The target was a bacterial DUF2325 domain-containing protein.

Target sequence: MCVALIGGMDRLKREYERTADGYDIDLRHFARGCPSFEKRLNGMDTIIIFTNRISHDARKVAIAKGNSMGVPVLMCHSSGISSLKRCLCEIKE

Starting nanobody, numbered sequentially along the chain: EVQLVESGGGLVQPGGSLRLSCAASGFTVYDYDVAWFRQAPGKEREGVSGILPAYDTTYYADSVKGRFTISSDNAKNTVYLQMNSLRPEDTAVYYCARNRLKGTVAPGDEYFDYWGKGTLVTVSS

In silico complex, binder last:
């Protein structure tokens, strides 16, 4: 299962990836301000957006891309490891 | 006991307007993607529009963009679909549904766990 994480803190990239490995999820992290993430979302099964650390335009692009790909877009207000764990738990059910 | 109750359907002439309401109970519409779907006779059910108020997110099918407007009244726990410039092709039973995942928008009806019974909209001369 491949999941894109858009936003959050660059310094937590390895922590985000390690956390997702614990759920058997292949996480692709796209830091805030990455301008060409849209095409790199192809093949993802789910998109997670940390809305407190993303521009309004980037959020709209990600939502539109998720809709065109037929995949869910999960939004979270905060960007910590515990927030990521909650999002990943909801995805795994 | 999650419930969704649609109202506001009816018969209208082409070019006319209708406002559909989806009254929700058992959950807070603020936190969920609540969407409208429609099914015309002999066709598959299709998504029309959805709203996730907590994240100021709305979305529309291309066939209804610019004509339909989705909104919510969080104090009344109700979602509205304002349908303007109606066409015969908009004739369908309109359903209100809730996404099973809090804080999530999703394109397919398989992501929605609770459904209203539907309200019929007929657009004909």
């Amino acid at each position: 299962m491949c999941v894109a994480l858009i936003g959050g803190m660059d310094r937590l990239k390895r922590e985000y990836e390690r956390t997702a490995d614990g759920y058997d999820i292949d996480l692709r992290h796209f830091a805030r301000g990455c301008p060409s993430f849209e095409k790199r979302l192809n093949g993802m099964d789910t998109i997670i957006i940390f809305t407190n650390r993303i521009s309004h335009d980037a959020r709209k692009v990600a939502i539109a891309k998720g809709n065109s790909m037929g995949v869910p877009v999960l939004m979270c207000h905060s960007s910590g490891i515990s927030s990521l764990k909650r999002c990943l738990c909801e995805i795994k059910e | 006991e999650v419930q969704l109750v649609e109202s506001g359907g009816g018969l209208v002439q082409p070019g006319g307007s209708l406002r559909l309401s989806c009254a929700a109970s058992g959950f807070t519409v603020y936190d969920y993607d609540v969407a409208w779907f429609r099914q015309a006779p002999g066709k598959e059910r299709e998504g029309v529009s959805g709203i996730l108020p907590a994240y100021d997110t709305t979305y529309y099918a291309d066939s209804v963009k610019g004509r339909f407007t989705i909104s919510s009244d969080n104090a009344k726990n109700t979602v509205y679909l304002q349908m303007n410039s109606l066409r015969p092709e908009d004739t369908a039973v309109y359903y209100c549904a809730r996404n099973r995942l809090k804080g999530t928008v999703a394109p397919g009806d398989e992501y929605f766990d609770y459904w209203g019974k539907g309200t019929l909209v007929t657009v004909s001369s």

All structures and binding effects described here came from computation, not from measurement.

The first round evaluated Thr104Val in the binder's CDR3, and the prediction was unfavorable. Thr104 had rested against the target's Pro72 and Leu74, whereas the valine variant could not be placed reliably. The two side chains are nearly the same shape, so the hydroxyl may have mattered, although the contacts did not show how. Threonine stayed.

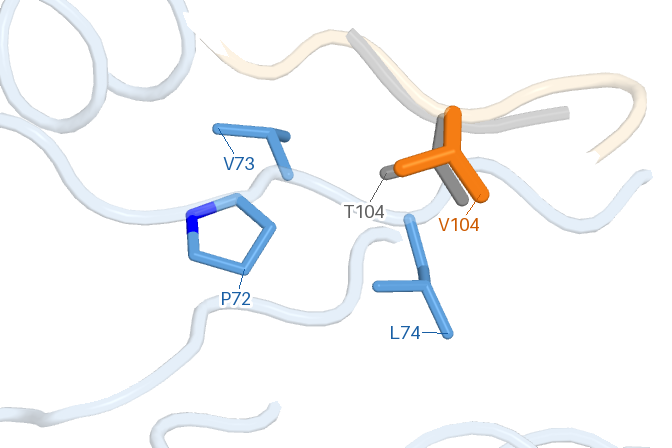
Thr104Val near the target's Pro72, Val73 and Leu74, with the old side chain in gray, the new one in orange and target residues in blue. The close-ups each come from a single predicted structure, whose polar contacts are dashed; the text counts only contacts that most of the models share.

Tyr59Leu, in CDR2, came out as probably tighter than the starting design. The tyrosine had only grazed Asn67 on a target helix, but leucine settled against both Asn67 and Ile63. A compact, branched hydrocarbon presumably fitted that surface better than a long, flat ring. This variant became the working design.

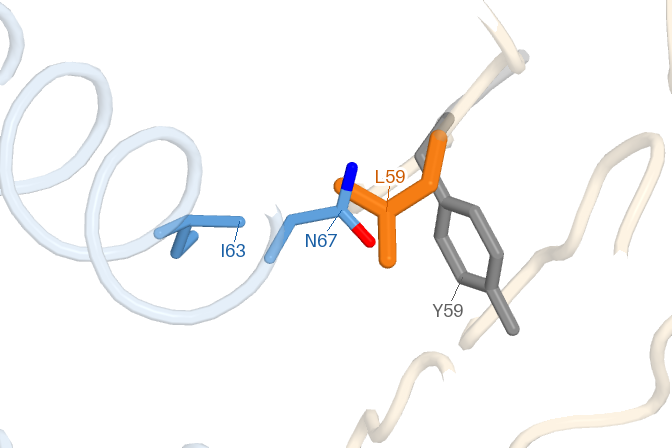
Tyr59Leu beside the target's Ile63 and Asn67.

With Gly103Tyr applied in CDR3, binding was predicted to strengthen. Glycine had offered only a main-chain hydrogen bond to the backbone of Met75, on a target strand. Tyrosine kept that bond and also lay against the methionine, whose flexible, sulfur-containing side chain is a good partner for aromatic rings. The new packing apparently outweighed two losses, the hydrogen bond from binder Tyr55 to the Met75 backbone and binder Thr57's contact with Met75. The mutation was carried forward.

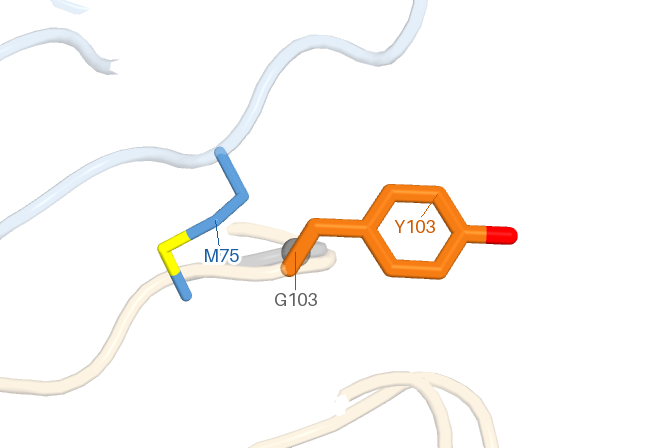
Gly103Tyr beside the target's Met75.

Relative to the working design, Tyr55Gly/Pro107Ser/Tyr111Asn made the modelled interaction much weaker. On the target, Tyr55 of CDR2 had covered Thr51 and Met75, while in CDR3 Pro107 had met Asn67 and Gly70, and Tyr111 had lain on Pro72. No dependable complex emerged. Stripping nonpolar surface from three sites was a likely cause, but the blame could not be divided, and the set was dropped.

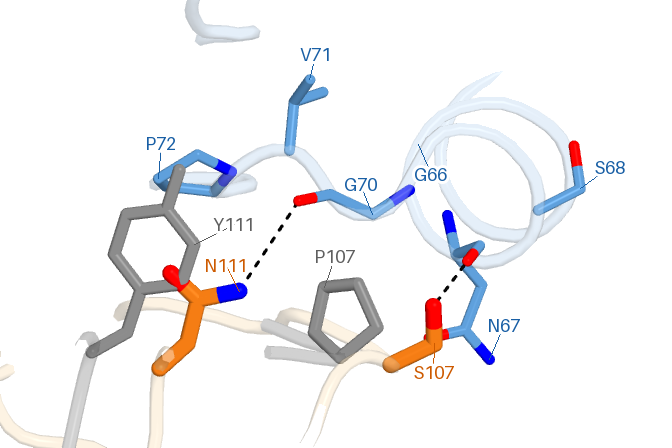
Pro107Ser and Tyr111Asn with the target's stretch from Gly66 to Pro72.

The next round tested Leu101Ile/Pro107Thr/Glu110Lys, all in CDR3, and the computed verdict was favorable. Ile101 packed against the target's Glu90, which leucine had only brushed. Thr107 retained the contact with Asn67 but gave up Gly70, and neither glutamate nor lysine at 110 engaged the target consistently. Closer packing, a less constrained loop or the charge reversal could each have helped, and none was tested alone. All three entered the working design.

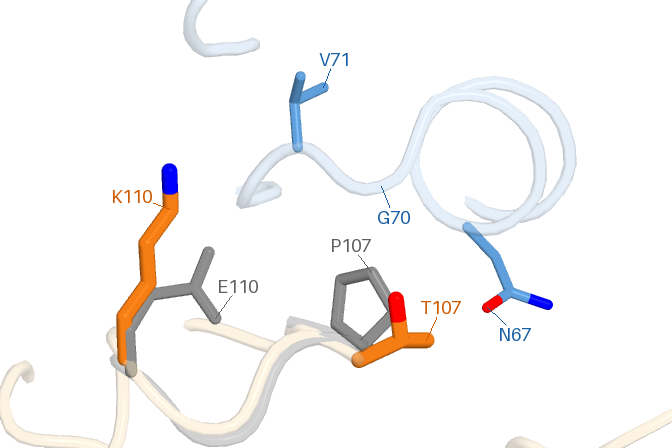
Pro107Thr and Glu110Lys with the target's Asn67, Gly70 and Val71.

Asp33Ala, in CDR1, was predicted to be about indistinguishable from the working design. Neither side chain made lasting contact with the target, which would explain why removing the charge mattered so little. Aspartate was retained.

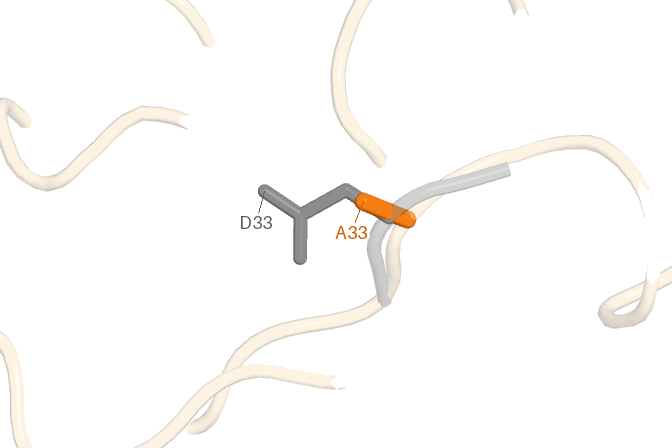
Asp33Ala, with no target residue near enough to be drawn.

On applying Tyr103Ile, the expected binding weakened sharply. Tyrosine had supplied both a backbone hydrogen bond and packing at the target's Met75, and with isoleucine the binder found no well-defined position. Since even glycine had been accommodated here, lost bulk seemed an incomplete explanation. Branching next to the backbone may have crowded the pairing with the target strand. Tyr103 remained.

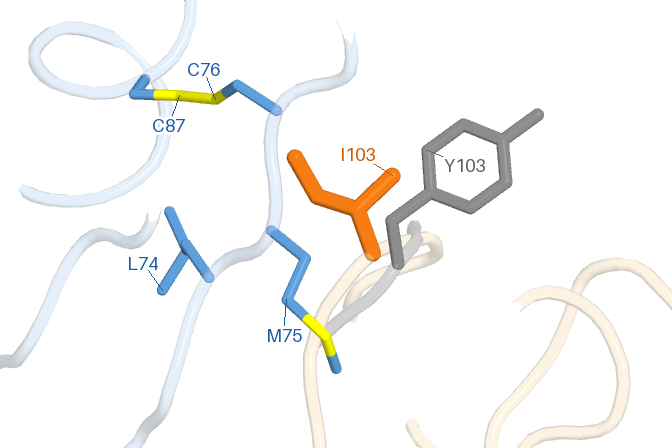
Tyr103Ile among the target's Leu74, Met75, Cys76 and Cys87.

Compared with the working design, Tyr103Asn/Thr104Ile/Tyr111Arg gave a far weaker predicted interaction. These binder positions had contacted the target's Met75, Leu74 and Pro72, respectively, and the variant's placement was uncertain. Two rings on nonpolar partners had become polar or charged groups, and position 104 had again lost its hydroxyl. Any of these could have contributed, and none was kept.

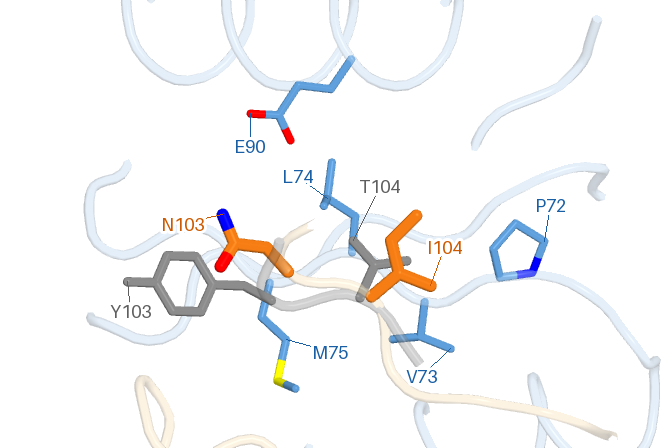
Tyr103Asn and Thr104Ile with the target's Pro72 to Met75 and Glu90.

Ala106Gly was assessed next, and the predicted effect was unfavorable. The alanine methyl in CDR3 had sat against the target's Pro72, which glycine scarcely reached. Losing that small contact, perhaps along with some loop stiffness, plausibly accounted for the decline. Alanine stayed.

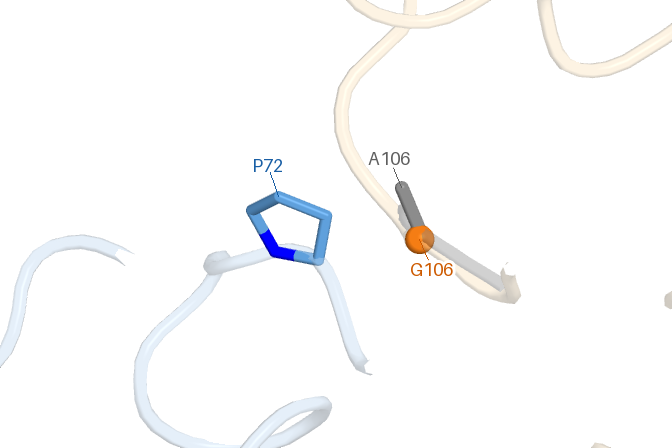
Ala106Gly beside the target's Pro72.

Val105Ala, also in CDR3, was flagged as probably looser than the working design. The main-chain hydrogen bond to the target's Val73 survived, but the side-chain packing on that residue disappeared. Binder Tyr103 also lost its packing on Met75, and a new contact between binder Tyr55 and target Arg59 evidently did not compensate. This suggested that the backbone pairing needed nonpolar support, and valine was kept.

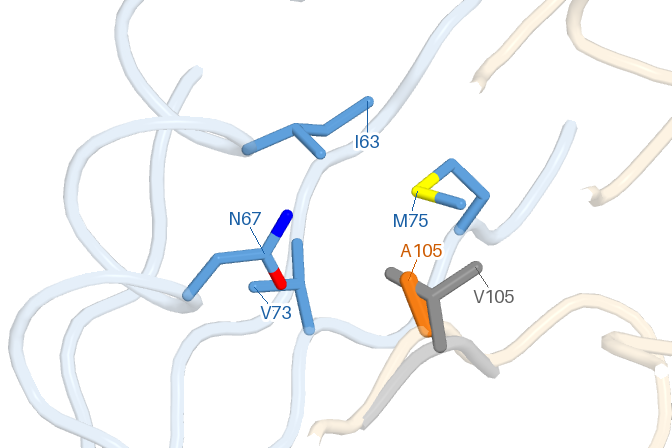
Val105Ala near the target's Ile63, Asn67, Val73 and Met75.

When Tyr111Val was introduced, binding was expected to weaken greatly. The tyrosine had lain against the target's Pro72, a common pairing in which the proline's ring hydrogens favor an aromatic face. Valine hardly made contact, probably because it was too short, and it was not adopted.

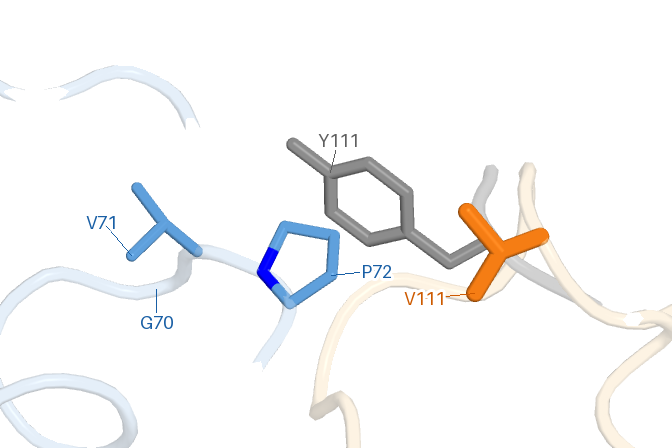
Tyr111Val beside the target's Gly70, Val71 and Pro72.

Against the working design, Lys102Leu/Tyr103Ser/Tyr111Trp made the computed interaction much weaker. Lys102 of CDR3 had only skimmed the target's Leu74, whereas the two tyrosines had packed on Met75 and Pro72. The variant yielded no trustworthy arrangement. Serine could hardly replace a ring and tryptophan may have been too large, but their effects could not be separated from that of Leu102. The working design stood.

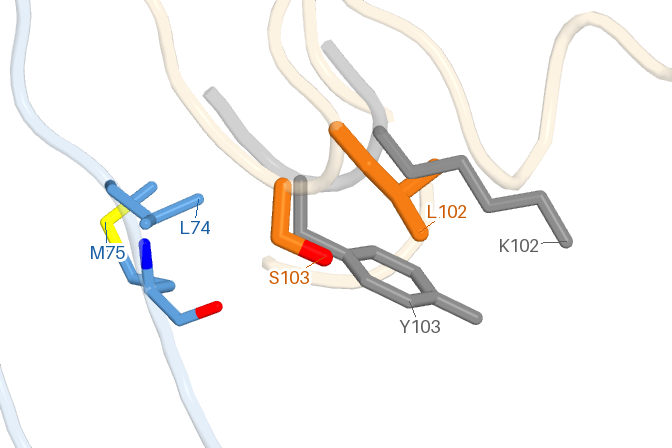
Tyr103Ser and Lys102Leu near the target's Leu74 and Met75, with the variant laid onto the earlier design's pose.

Tyr111Leu was then evaluated, and the prediction was unfavorable. Leucine still packed on the target's Pro72, and binder Arg100 gained a salt bridge to target Glu90, yet these did not make up for the tyrosine. The penalty was smaller than with valine, suggesting that reach counted for something and that tyrosine's flat ring or hydroxyl added more. Tyr111 was retained.

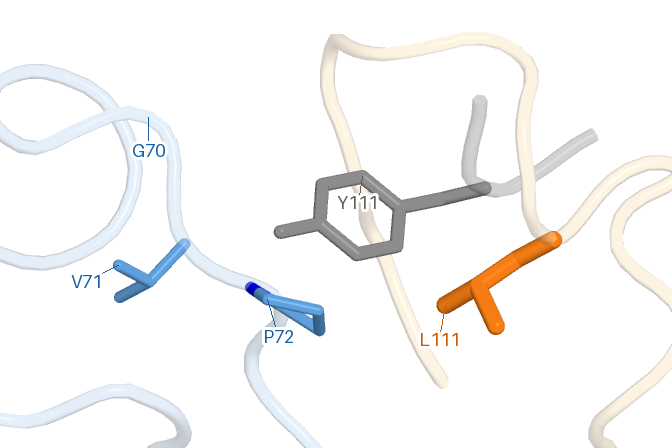
Tyr111Leu beside the target's Gly70, Val71 and Pro72.

Leu59Phe/Tyr103Glu/Tyr111Ala came out as probably far looser than the working design. The original residues had contacted the target's Asn67, Met75 and Pro72, respectively, and no convincing complex was obtained without them. The set returned a ring to 59, put a charge at the methionine contact and shortened 111 beyond even valine. Each was a plausible liability, and the combination was discarded.

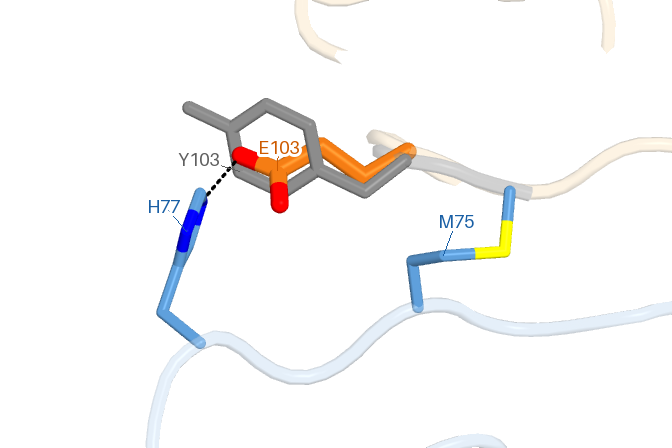
Tyr103Glu near the target's Met75 and His77.

With Tyr55Asp/Tyr103Trp/Ala106Ile in place, modelled binding weakened markedly. Both binder tyrosines had packed on the target's Met75, Tyr55 also on Thr51, and Ala106 had touched Pro72. The variant's binding mode was unresolved. Aspartate may have been a poor substitute for a ring, or the two larger residues may have crowded the interface, so tryptophan could not be judged alone. None was carried forward.

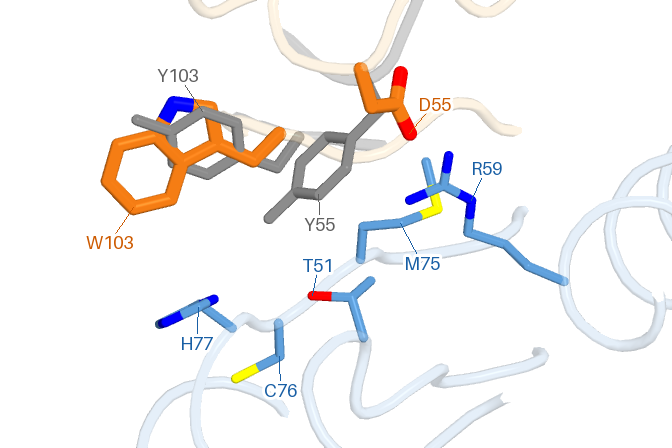
Tyr55Asp and Tyr103Trp near the target's Thr51, Arg59 and Met75 to His77, with the variant laid onto the earlier design's pose.

Relative to the working design, Ala106Val made the predicted interaction far weaker. Valine reached the target's Val71 as well as Pro72, and binder Thr104 gained contact with Pro72, but binder Val105 lost its packing on Val73. The extra bulk seemed to shift the loop at the expense of a more valuable contact. Since glycine had also fared worse, the site appeared to suit a single methyl, and alanine stayed.

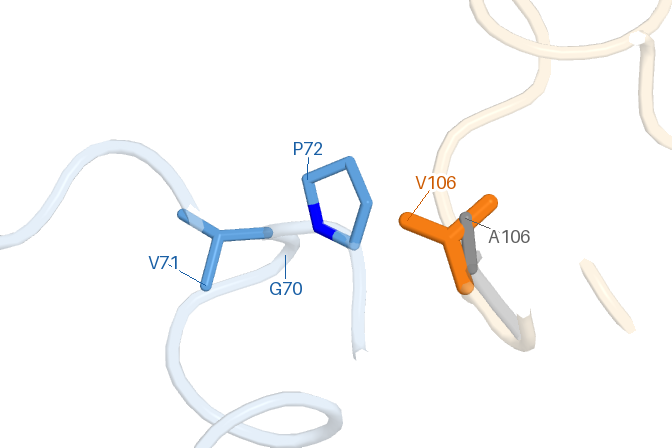
Ala106Val beside the target's Gly70, Val71 and Pro72.

The best design overall was therefore the one from round five, carrying Tyr59Leu/Leu101Ile/Gly103Tyr/Pro107Thr/Glu110Lys. It was predicted to bind far better than the starting nanobody, with a confidently modelled interface.

Final sequence: EVQLVESGGGLVQPGGSLRLSCAASGFTVYDYDVAWFRQAPGKEREGVSGILPAYDTTLYADSVKGRFTISSDNAKNTVYLQMNSLRPEDTAVYYCARNRIKYTVATGDKYFDYWGKGTLVTVSS

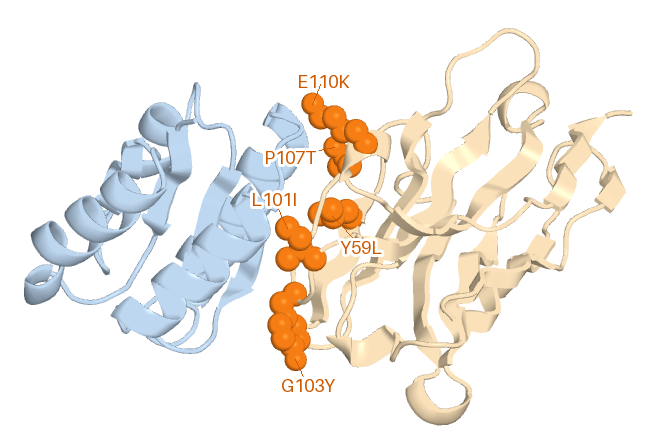
The final complex, with the target in pale blue, the binder in pale orange and side chains that differ from the start as orange spheres.

The predictions favored a binder whose CDR3 paired with the target strand, through backbone hydrogen bonds from 103 to Met75 and from 105 to Val73, supported by well-fitted side chains. That meant tyrosine at 103 on Met75, threonine at 104 on Leu74, valine at 105 on Val73, and both alanine at 106 and tyrosine at 111 on Pro72. In CDR2, leucine was preferred to tyrosine at 59, against the target's Asn67.

Other contacts were present without being tested individually. Binder Tyr55 lay on Thr51 and Met75, Thr57 on Ile63, Thr107 on Asn67 and Ile101 on Glu90, while Arg100 hydrogen-bonded to the backbone of Glu90 and Glu93.

The predictions argued against isoleucine at 103, valine at 104, trimming 105 to alanine, shrinking or enlarging 106, and exchanging the ring at 111 for an aliphatic group. Fit appeared to matter more on this target than added hydrophobicity or a greater number of contacts.